# Designing a minibinder against the SON protein from Evtepia

The target was the SON protein from Evtepia, or possibly one domain of it.

Target sequence: MTTLATIRQAMTAFLAEAGIEALSAWPKEVWKGRKTPVAVVQVKEVEAGASGFQNYLGQTYDPAARQWTERYGRRITVKFGVTLYSPEAAGESGCQALLEQVAQALMERGPAGFAVEKWSAGETAFDQASGMFWGKLQAVCRGMLVAGMEESGELEGFTVRGEVTL

Starting minibinder, 76 residues: RRLYRVRLLFDEQNRLTQINAFYSEDGSDYLEKEYPGADRDEPRIRGFDNGRPISFEEFVRLLGEERFEAIMRFLN

Modelled complex:
């Protein structure tokens, strides 16, 4: 099942495959003067349009279970934010090289389950709070939000309320 | 029949800050008119009917129970 956590994990795994340590959330305490690069992945936006509101994707035969499984899902667009931090010792050019490395990886392929539609990278700067150079990259990726209605047909813990509080 | 787009926005702590829902009256691509979030520290649900804000109840009714439940499963 596709969730917000699995979407973040697809990008962090992608960055790890490209040789860049990645976090799926900002740490509570700001790190200082790290000697290795690190990226922070954020999902800024998730969008589904009317063409992506189809609930039914068809049936898939499961030979092991000898039964048909109904598939449900939605086409989604995800805007990822990737904040790259590079050690001070590597200079601003080291940070720029890190941004280029990520951009090149995105041009070759995207996170598992996503196709990269577009990306952009900002300029690098020195971040006084962390003592590192940093740069931001955004990637707009197209994927599928999948939910299965196998066997039970209902999800545990879902509640409709008059207001969403998270 | 109306066309809906749903947009979920998150902060840097992965907290949901805004839900926008949009539709058009004629089923074509809709004209999006977004209203910026007024409160960045707490999530808000906002529905829009041709750029006009609608109540939470109207939002759920227009989106449909199945789609609303799917969004809530995604968030939880």
């Amino acid at each position: 099942m596709t969730t917000l956590a699995t979407i973040r994990q697809a990008m962090t795994a992608f960055l790890a495959e490209a040789g860049i340590e990645a976090l799926s959330a900002w740490p509570k305490e700001v790190w200082k003067g790290r000697k290795t690069p690190v990226a922070v992945v954020q999902v800024k936006e998730v969008e589904a349009g009317a063409s992506g509101f189809q609930n039914y994707l068809g049936q898939t035969y499961d030979p092991a279970a000898r039964q048909w499984t109904e598939r449900y899902g939605r086409r989604i667009t995800v805007k990822f934010g990737v904040t790259l931090y590079s050690p001070e010792a590597a200079g601003e050019s080291g940070c720029q090289a890190l941004l280029e490395q990520v951009a090149q990886a995105l041009m070759e392929r995207g996170p598992a389950g996503f196709a990269v539609e577009k990306w952009s990278a900002g300029e690098t700067a020195f971040d006084q709070a962390s003592g590192m150079f940093w740069g931001k990259l955004q990637a707009v990726c197209r994927g599928m939000l999948v939910a299965g209605m196998e066997e039970s047909g209902e999800l545990e813990g879902f509640t409709v309320r008059g207001e969403v509080t998270l | 029949r109306r066309l809906y787009r749903v947009r979920l926005l998150f902060d840097e702590q992965n907290r949901l800050t805004q839900i926008n829902a949009f539709y058009s009256e004629d089923g074509s691509d809709y004209l999006e008119k977004e209203y910026p979030g007024a409160d960045r520290d707490e999530p808000r649900i906002r529905g829009f009917d041709n750029g006009r804000p609608i109540s939470f109840e109207e939002f759920v009714r227009l989106l449909g129970e199945e789609r609303f439940e799917a969004i809530m499963r995604f968030l939880n």

The site centred on the target's strand from Gln42 to Gly49, the following loop and a nearby helix bearing Leu4, Ile7 and Arg8. The binder's first strand paired with that strand through backbone hydrogen bonds, while its second helix lay alongside.

All structures and binding outcomes here were predicted computationally, and none was measured. Each design was compared with the parent sequence, the best one up to that point. Residues are the binder's unless assigned to the target.

## L8V and L16M

With L8V and L16M, predicted binding was weaker. Leu8, in the first strand, had shared a backbone hydrogen bond with the target's Val46; loop residue Leu16 had no lasting contact. The variant could not be placed reliably. Valine keeps the same backbone groups, so side-chain shape may have mattered.

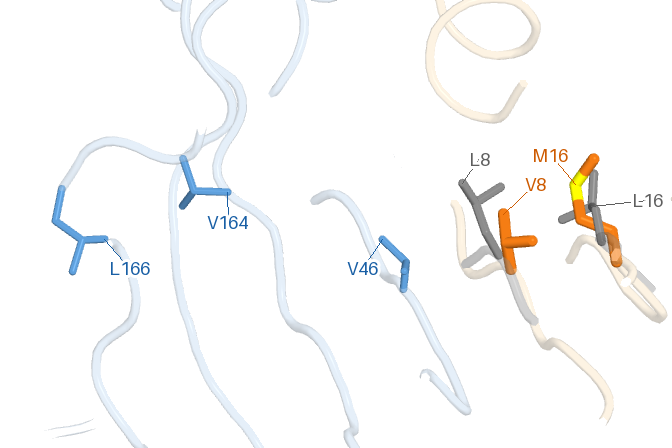
L8V and L16M near the target's Val46, Val164 and Leu166, with old side chains gray, new ones orange and target residues blue. These views use one predicted model apiece and draw its polar contacts as dashes; the description keeps to bonds found in a majority of the models.

## R5V and F74H

R5V and F74H were predicted to impair binding severely, and no dependable complex emerged. Arg5 had formed a salt bridge with the target's Glu47, which valine cannot do. Phe74, in the second helix, had nestled against the target's Thr3, Ile7, Val46 and Leu145, a largely nonpolar patch that probably suits histidine less well.

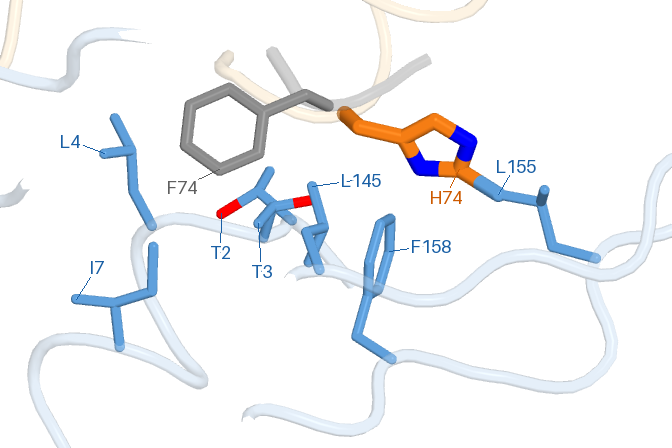
F74H beside the target's Thr3, Leu4, Ile7 and Leu145.

## F10E and E12K

Predicted affinity decreased sharply with F10E and E12K, leaving the binder's position uncertain. The first-strand residue Phe10 had covered the target's Leu4, Val43 and Val46, and loop residue Glu12 had touched its Trp26. Burying a charged glutamate among those hydrocarbon side chains would probably be costly.

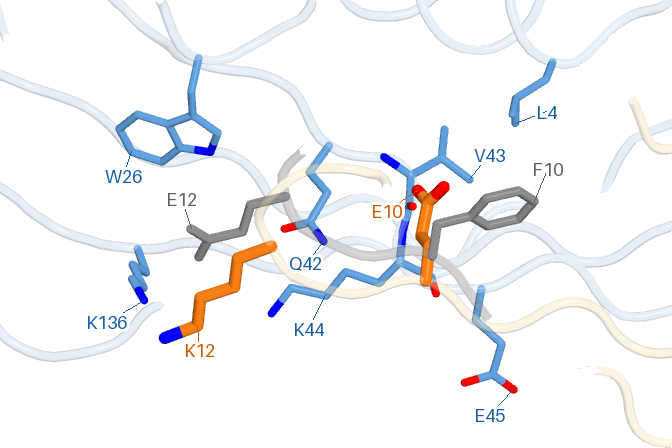
F10E and E12K, overlaid on the parent's pose, near the target's Leu4, Trp26 and Val43.

## N14Q and R40L

The design with N14Q and R40L was predicted to bind more tightly and became the parent sequence. Loop residue Asn14 had touched the target's Arg8 and hydrogen-bonded to its Ser24 backbone. The longer Gln14 hydrogen-bonded to the target's Arg8 and Val43 backbone and rested against its Gln42.

Position 40 made no persistent contact either way. As the binder resettled, Phe74 gained a backbone hydrogen bond with the target's Leu4, so the gain had several possible sources.

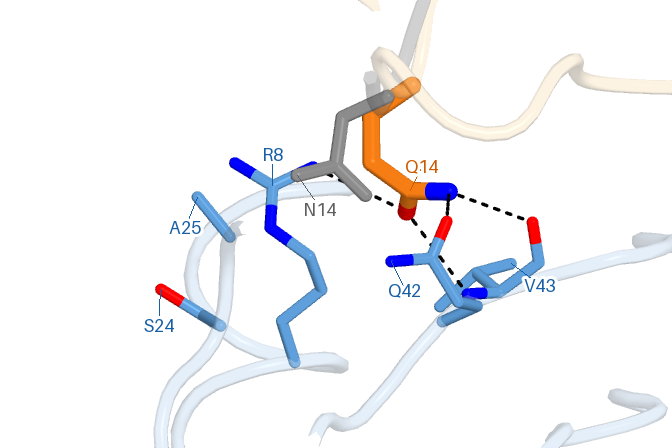
N14Q among the target's Arg8, Ser24, Gln42 and Val43.

## F10V and E12A

F10V and E12A made predicted binding much weaker, with no trustworthy placement. Valine is nonpolar but probably too short to cover the target's Leu4, Val43 and Val46 as Phe10 had. Glu12 had also been replaced, although its hydrogen bond to the target's Gln42 used backbone atoms that alanine retains.

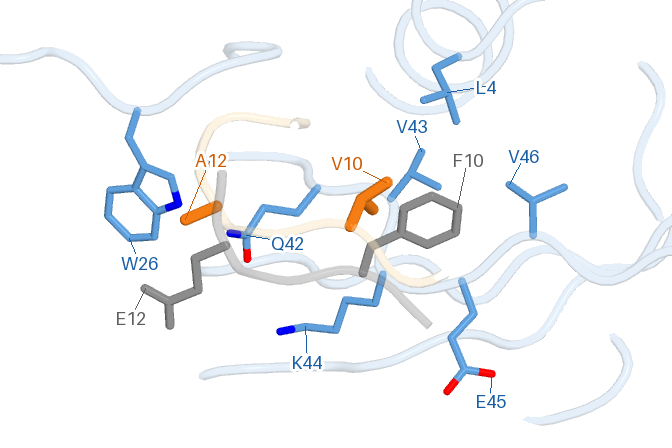
F10V and E12A near the target's Leu4, Gln42, Val43 and Val46.

## P53I and F74N

P53I and F74N were expected to hurt greatly, and the model settled on no binding position. Pro53 had no regular target contact, whereas Phe74 had touched the target's Thr3, Leu4, Ile7, Val46 and Phe53. A small, polar asparagine would probably leave that surface poorly covered.

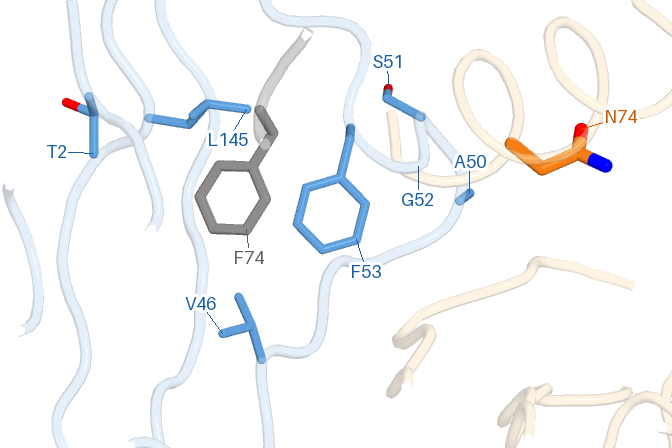
F74N, superimposed on the parent's pose, near the target's Val46, Phe53 and Leu145.

## Q14W and E69D

With Q14W and E69D, predicted affinity fell steeply and the complex became uncertain. Bulky tryptophan was unlikely to reproduce the hydrogen bonds from Gln14 to the target's Arg8 and Val43. Glu69, in the second helix, had made no consistent contact.

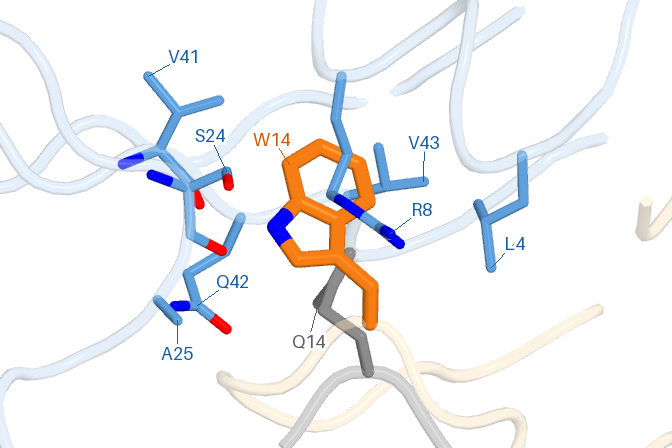
Q14W, overlaid on the parent's pose, beside the target's Arg8, Gln42 and Val43.

## E12L and A70W

E12L and A70W were predicted to impair binding greatly. Leu12 lost the backbone bond to the target's Gln42. In the second helix, Ala70 had fitted against the target's Phe53 and Gln54, but Trp70 only grazed its Leu145 and Phe158. The binder moved, and Leu8, Ile71 and Phe74 all left the target's Phe53, suggesting that tryptophan was too large.

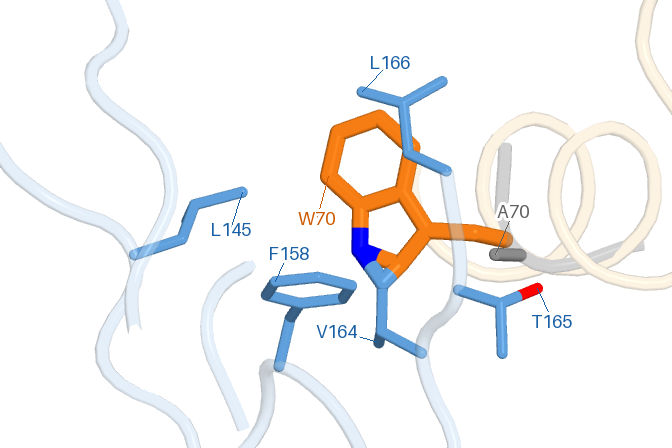
A70W near the target's Leu145 and Phe158, with the parent laid onto the new pose.

## Q14N and F56Y

Q14N and F56Y left predicted binding about the same, and the parent sequence was kept. Asn14 returned to the target's Arg8 and Ser24 backbone, while Tyr56, in the first helix, lost the contact Phe56 had with the target's Gly162. Either amide seemed workable at position 14, which cautioned against crediting glutamine alone for the earlier gain.

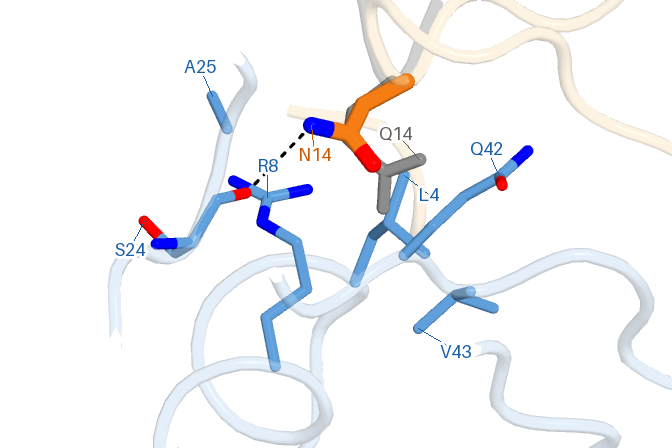
Q14N beside the target's Arg8, Ser24 and Val43.

## R7Y and Q14I

The design carrying R7Y and Q14I was predicted to bind far more weakly and could not be positioned reliably. Arg7, in the first strand, had formed salt bridges with the target's Glu45 and Glu47. Tyrosine lacks that charge, and isoleucine lacks the hydrogen-bonding amide of Gln14, so either loss could have contributed.

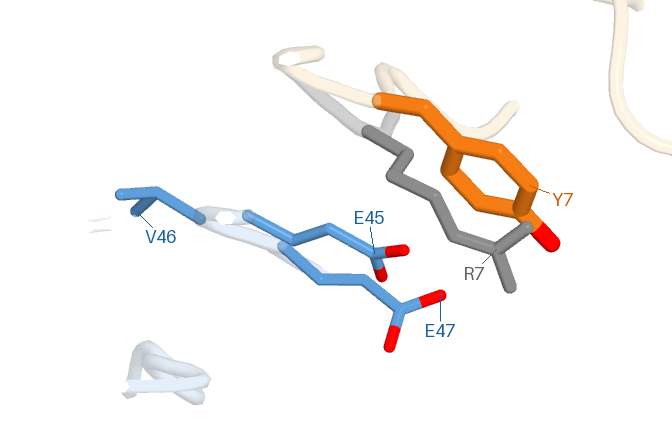
R7Y, superimposed on the parent's pose, beside the target's Glu45 and Glu47.

## F68Y and A70W

Predicted affinity decreased with F68Y and A70W. Position 68, in the second helix, lost a faint contact with the target's Val160. Trp70 lay against the target's Arg74 and Leu145 instead of its Phe53 and Gln54, and Arg7 lost its salt bridge to the target's Glu45. Again, a large residue at position 70 appeared to displace the binder.

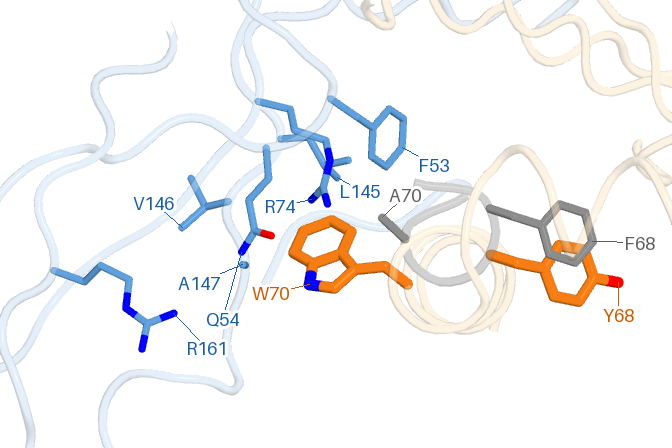
A70W and F68Y near the target's Phe53, Gln54, Arg74 and Leu145.

## E12L and Q14H

E12L and Q14H were expected to hurt badly, and yielded no reliable complex. Both loop residues had made hydrogen bonds, Glu12 to the target's Gln42 and Gln14 to its Arg8 and Val43. Histidine is polar, but its rigid ring may not reach the same partners.

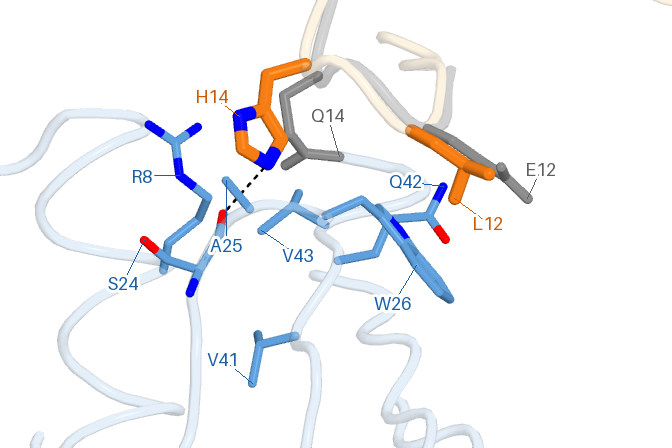
Q14H and E12L near the target's Arg8, Trp26, Gln42 and Val43.

## L8M and Q13N

Predicted binding was much weaker with L8M and Q13N. Met8 kept the backbone bond to the target's Val46 but leaned against that residue instead of its Phe53, which Val6 also left. Loop position 13 had no lasting contact before or after. Leucine's branched shape may have seated the strand better, though the contacts hardly explained so large a loss.

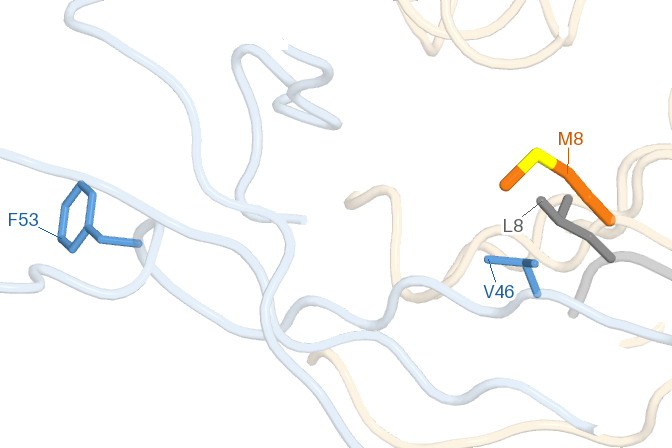
L8M beside the target's Val46 and Phe53.

## K33L and R67Y

K33L and R67Y were predicted to improve binding greatly, and this design became the parent sequence. In the second helix, Arg67 had hydrogen-bonded to the target's Ala50 backbone; Tyr67 instead lay against its Gly52, where the lack of a side chain lets a ring approach closely.

The binder also shifted, bringing Leu9 against the target's Glu45. Position 33, in the third strand, had no sustained contact either way, so any effect there was probably indirect.

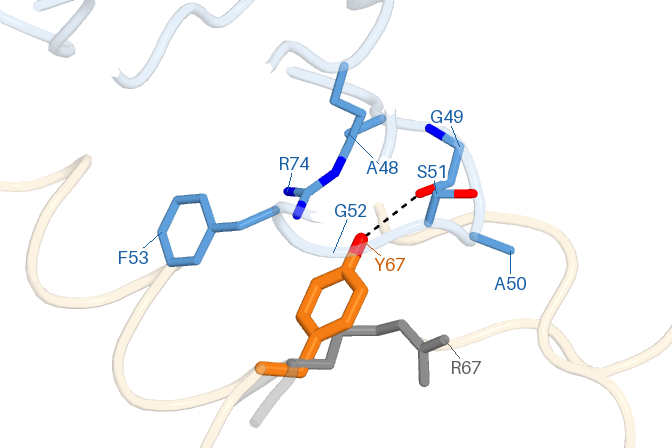
R67Y near the target's Ala50, Gly52 and Phe53.

## Y67L and R73M

Predicted affinity was essentially unchanged by Y67L and R73M, so the parent sequence stayed. Leu67 gave up the contact with the target's Gly52, and Met73 lost a marginal one with its Thr3. The tyrosine ring therefore seemed dispensable.

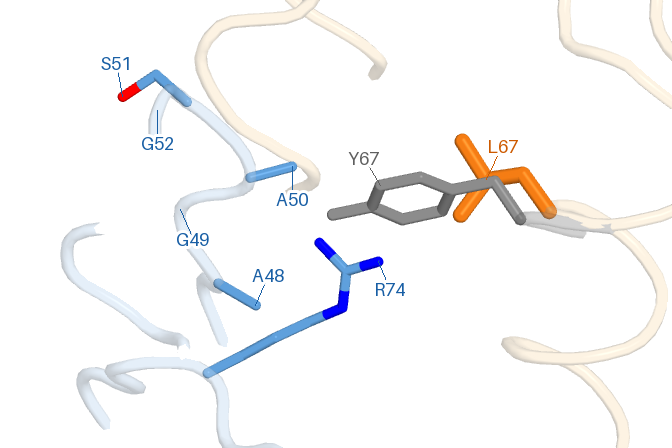
Y67L near the target's Ala50, Ser51 and Gly52.

## L8W and F10Y

The design with L8W and F10Y was predicted to bind more weakly. Both residues kept their backbone bonds. Trp8 added contacts with the target's Val46 and Ala48, while Tyr10 still touched its Leu4 and Val43 but left its Val46. Phe74 lost its backbone bond to the target's Leu4, suggesting that the extra bulk crowded the neighbouring helix.

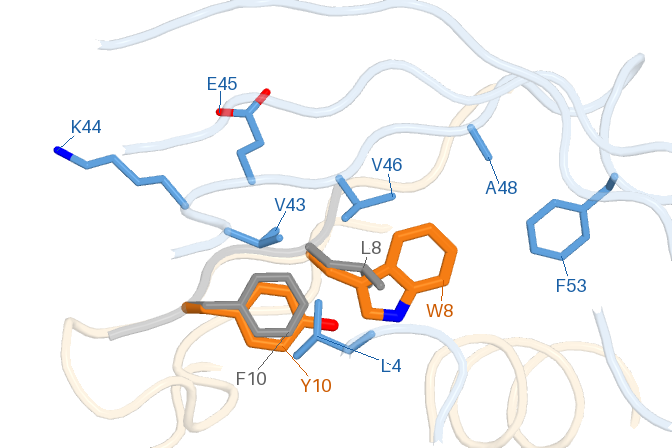
F10Y and L8W near the target's Leu4, Val43, Val46 and Ala48.

## F10D and Q14K

F10D and Q14K lowered predicted affinity drastically, and no credible placement remained. Aspartate put a charge where Phe10 had covered the target's Leu4, Val43 and Val46. Lysine put a positive charge where Gln14 had met the target's Arg8. Both were plausibly unfavourable.

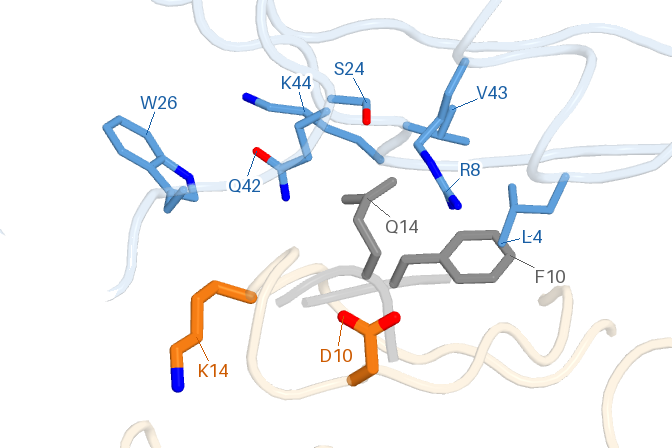
F10D and Q14K, overlaid on the parent's pose, near the target's Leu4, Arg8 and Val43.

## L3I and Y67F

With L3I and Y67F, predicted binding held about level, and the parent sequence was retained. Loop residue Ile3 brushed the target's Ala50 just as Leu3 had. Phe67 lost the contact with the target's Gly52, again suggesting that it contributed little.

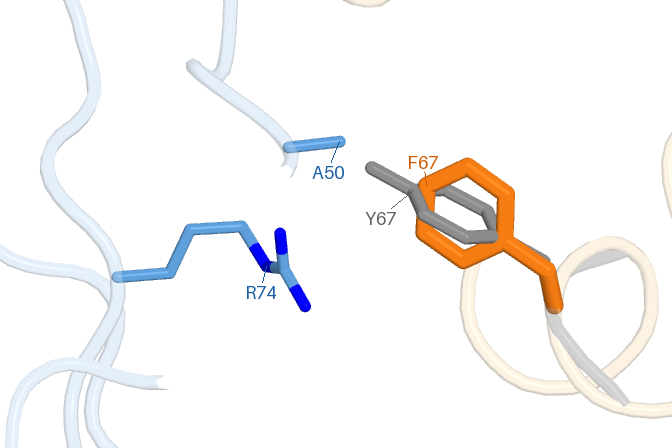
Y67F near the target's Ala50 and Arg74, with the parent laid onto the new pose.

## The final design

The best design carried N14Q, R40L, K33L and R67Y. It was predicted to bind much more tightly than the starting design, with a confidently modelled interface.

Final sequence: RRLYRVRLLFDEQQRLTQINAFYSEDGSDYLELEYPGADLDEPRIRGFDNGRPISFEEFVRLLGEEYFEAIMRFLN

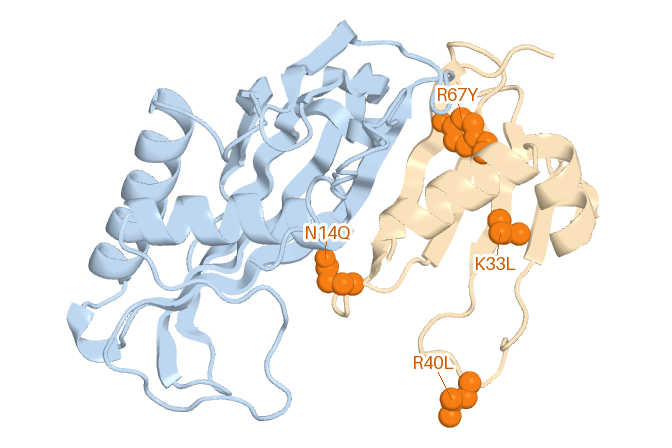
The final complex, with the target pale blue, the binder pale orange and side chains differing from the start shown as orange spheres.

## What this target wants from a binder

Because replacements came in pairs, preferences at single positions remain inferences. The predictions favour a strand whose residues 4, 6, 8 and 10 pair with the target's backbone at Ala50, Ala48, Val46 and Lys44. They favour arginines at 5 and 7, facing the target's Glu47 and Glu45, and leucine at 8.

Phenylalanines at 10 and 74 suit the nonpolar patch around the target's Leu4 and Val46. An amide, glutamine or asparagine, suits position 14 beside the target's Arg8, and small alanine suits position 70 against its Phe53. Position 67 accepts tyrosine, leucine or phenylalanine.

The predictions argue against polar or smaller residues at 10 and 74, extra bulk at 8 and 70, and removing the strand's positive charges. Every design replacing Glu12 also lost predicted affinity, though always alongside another change at the interface.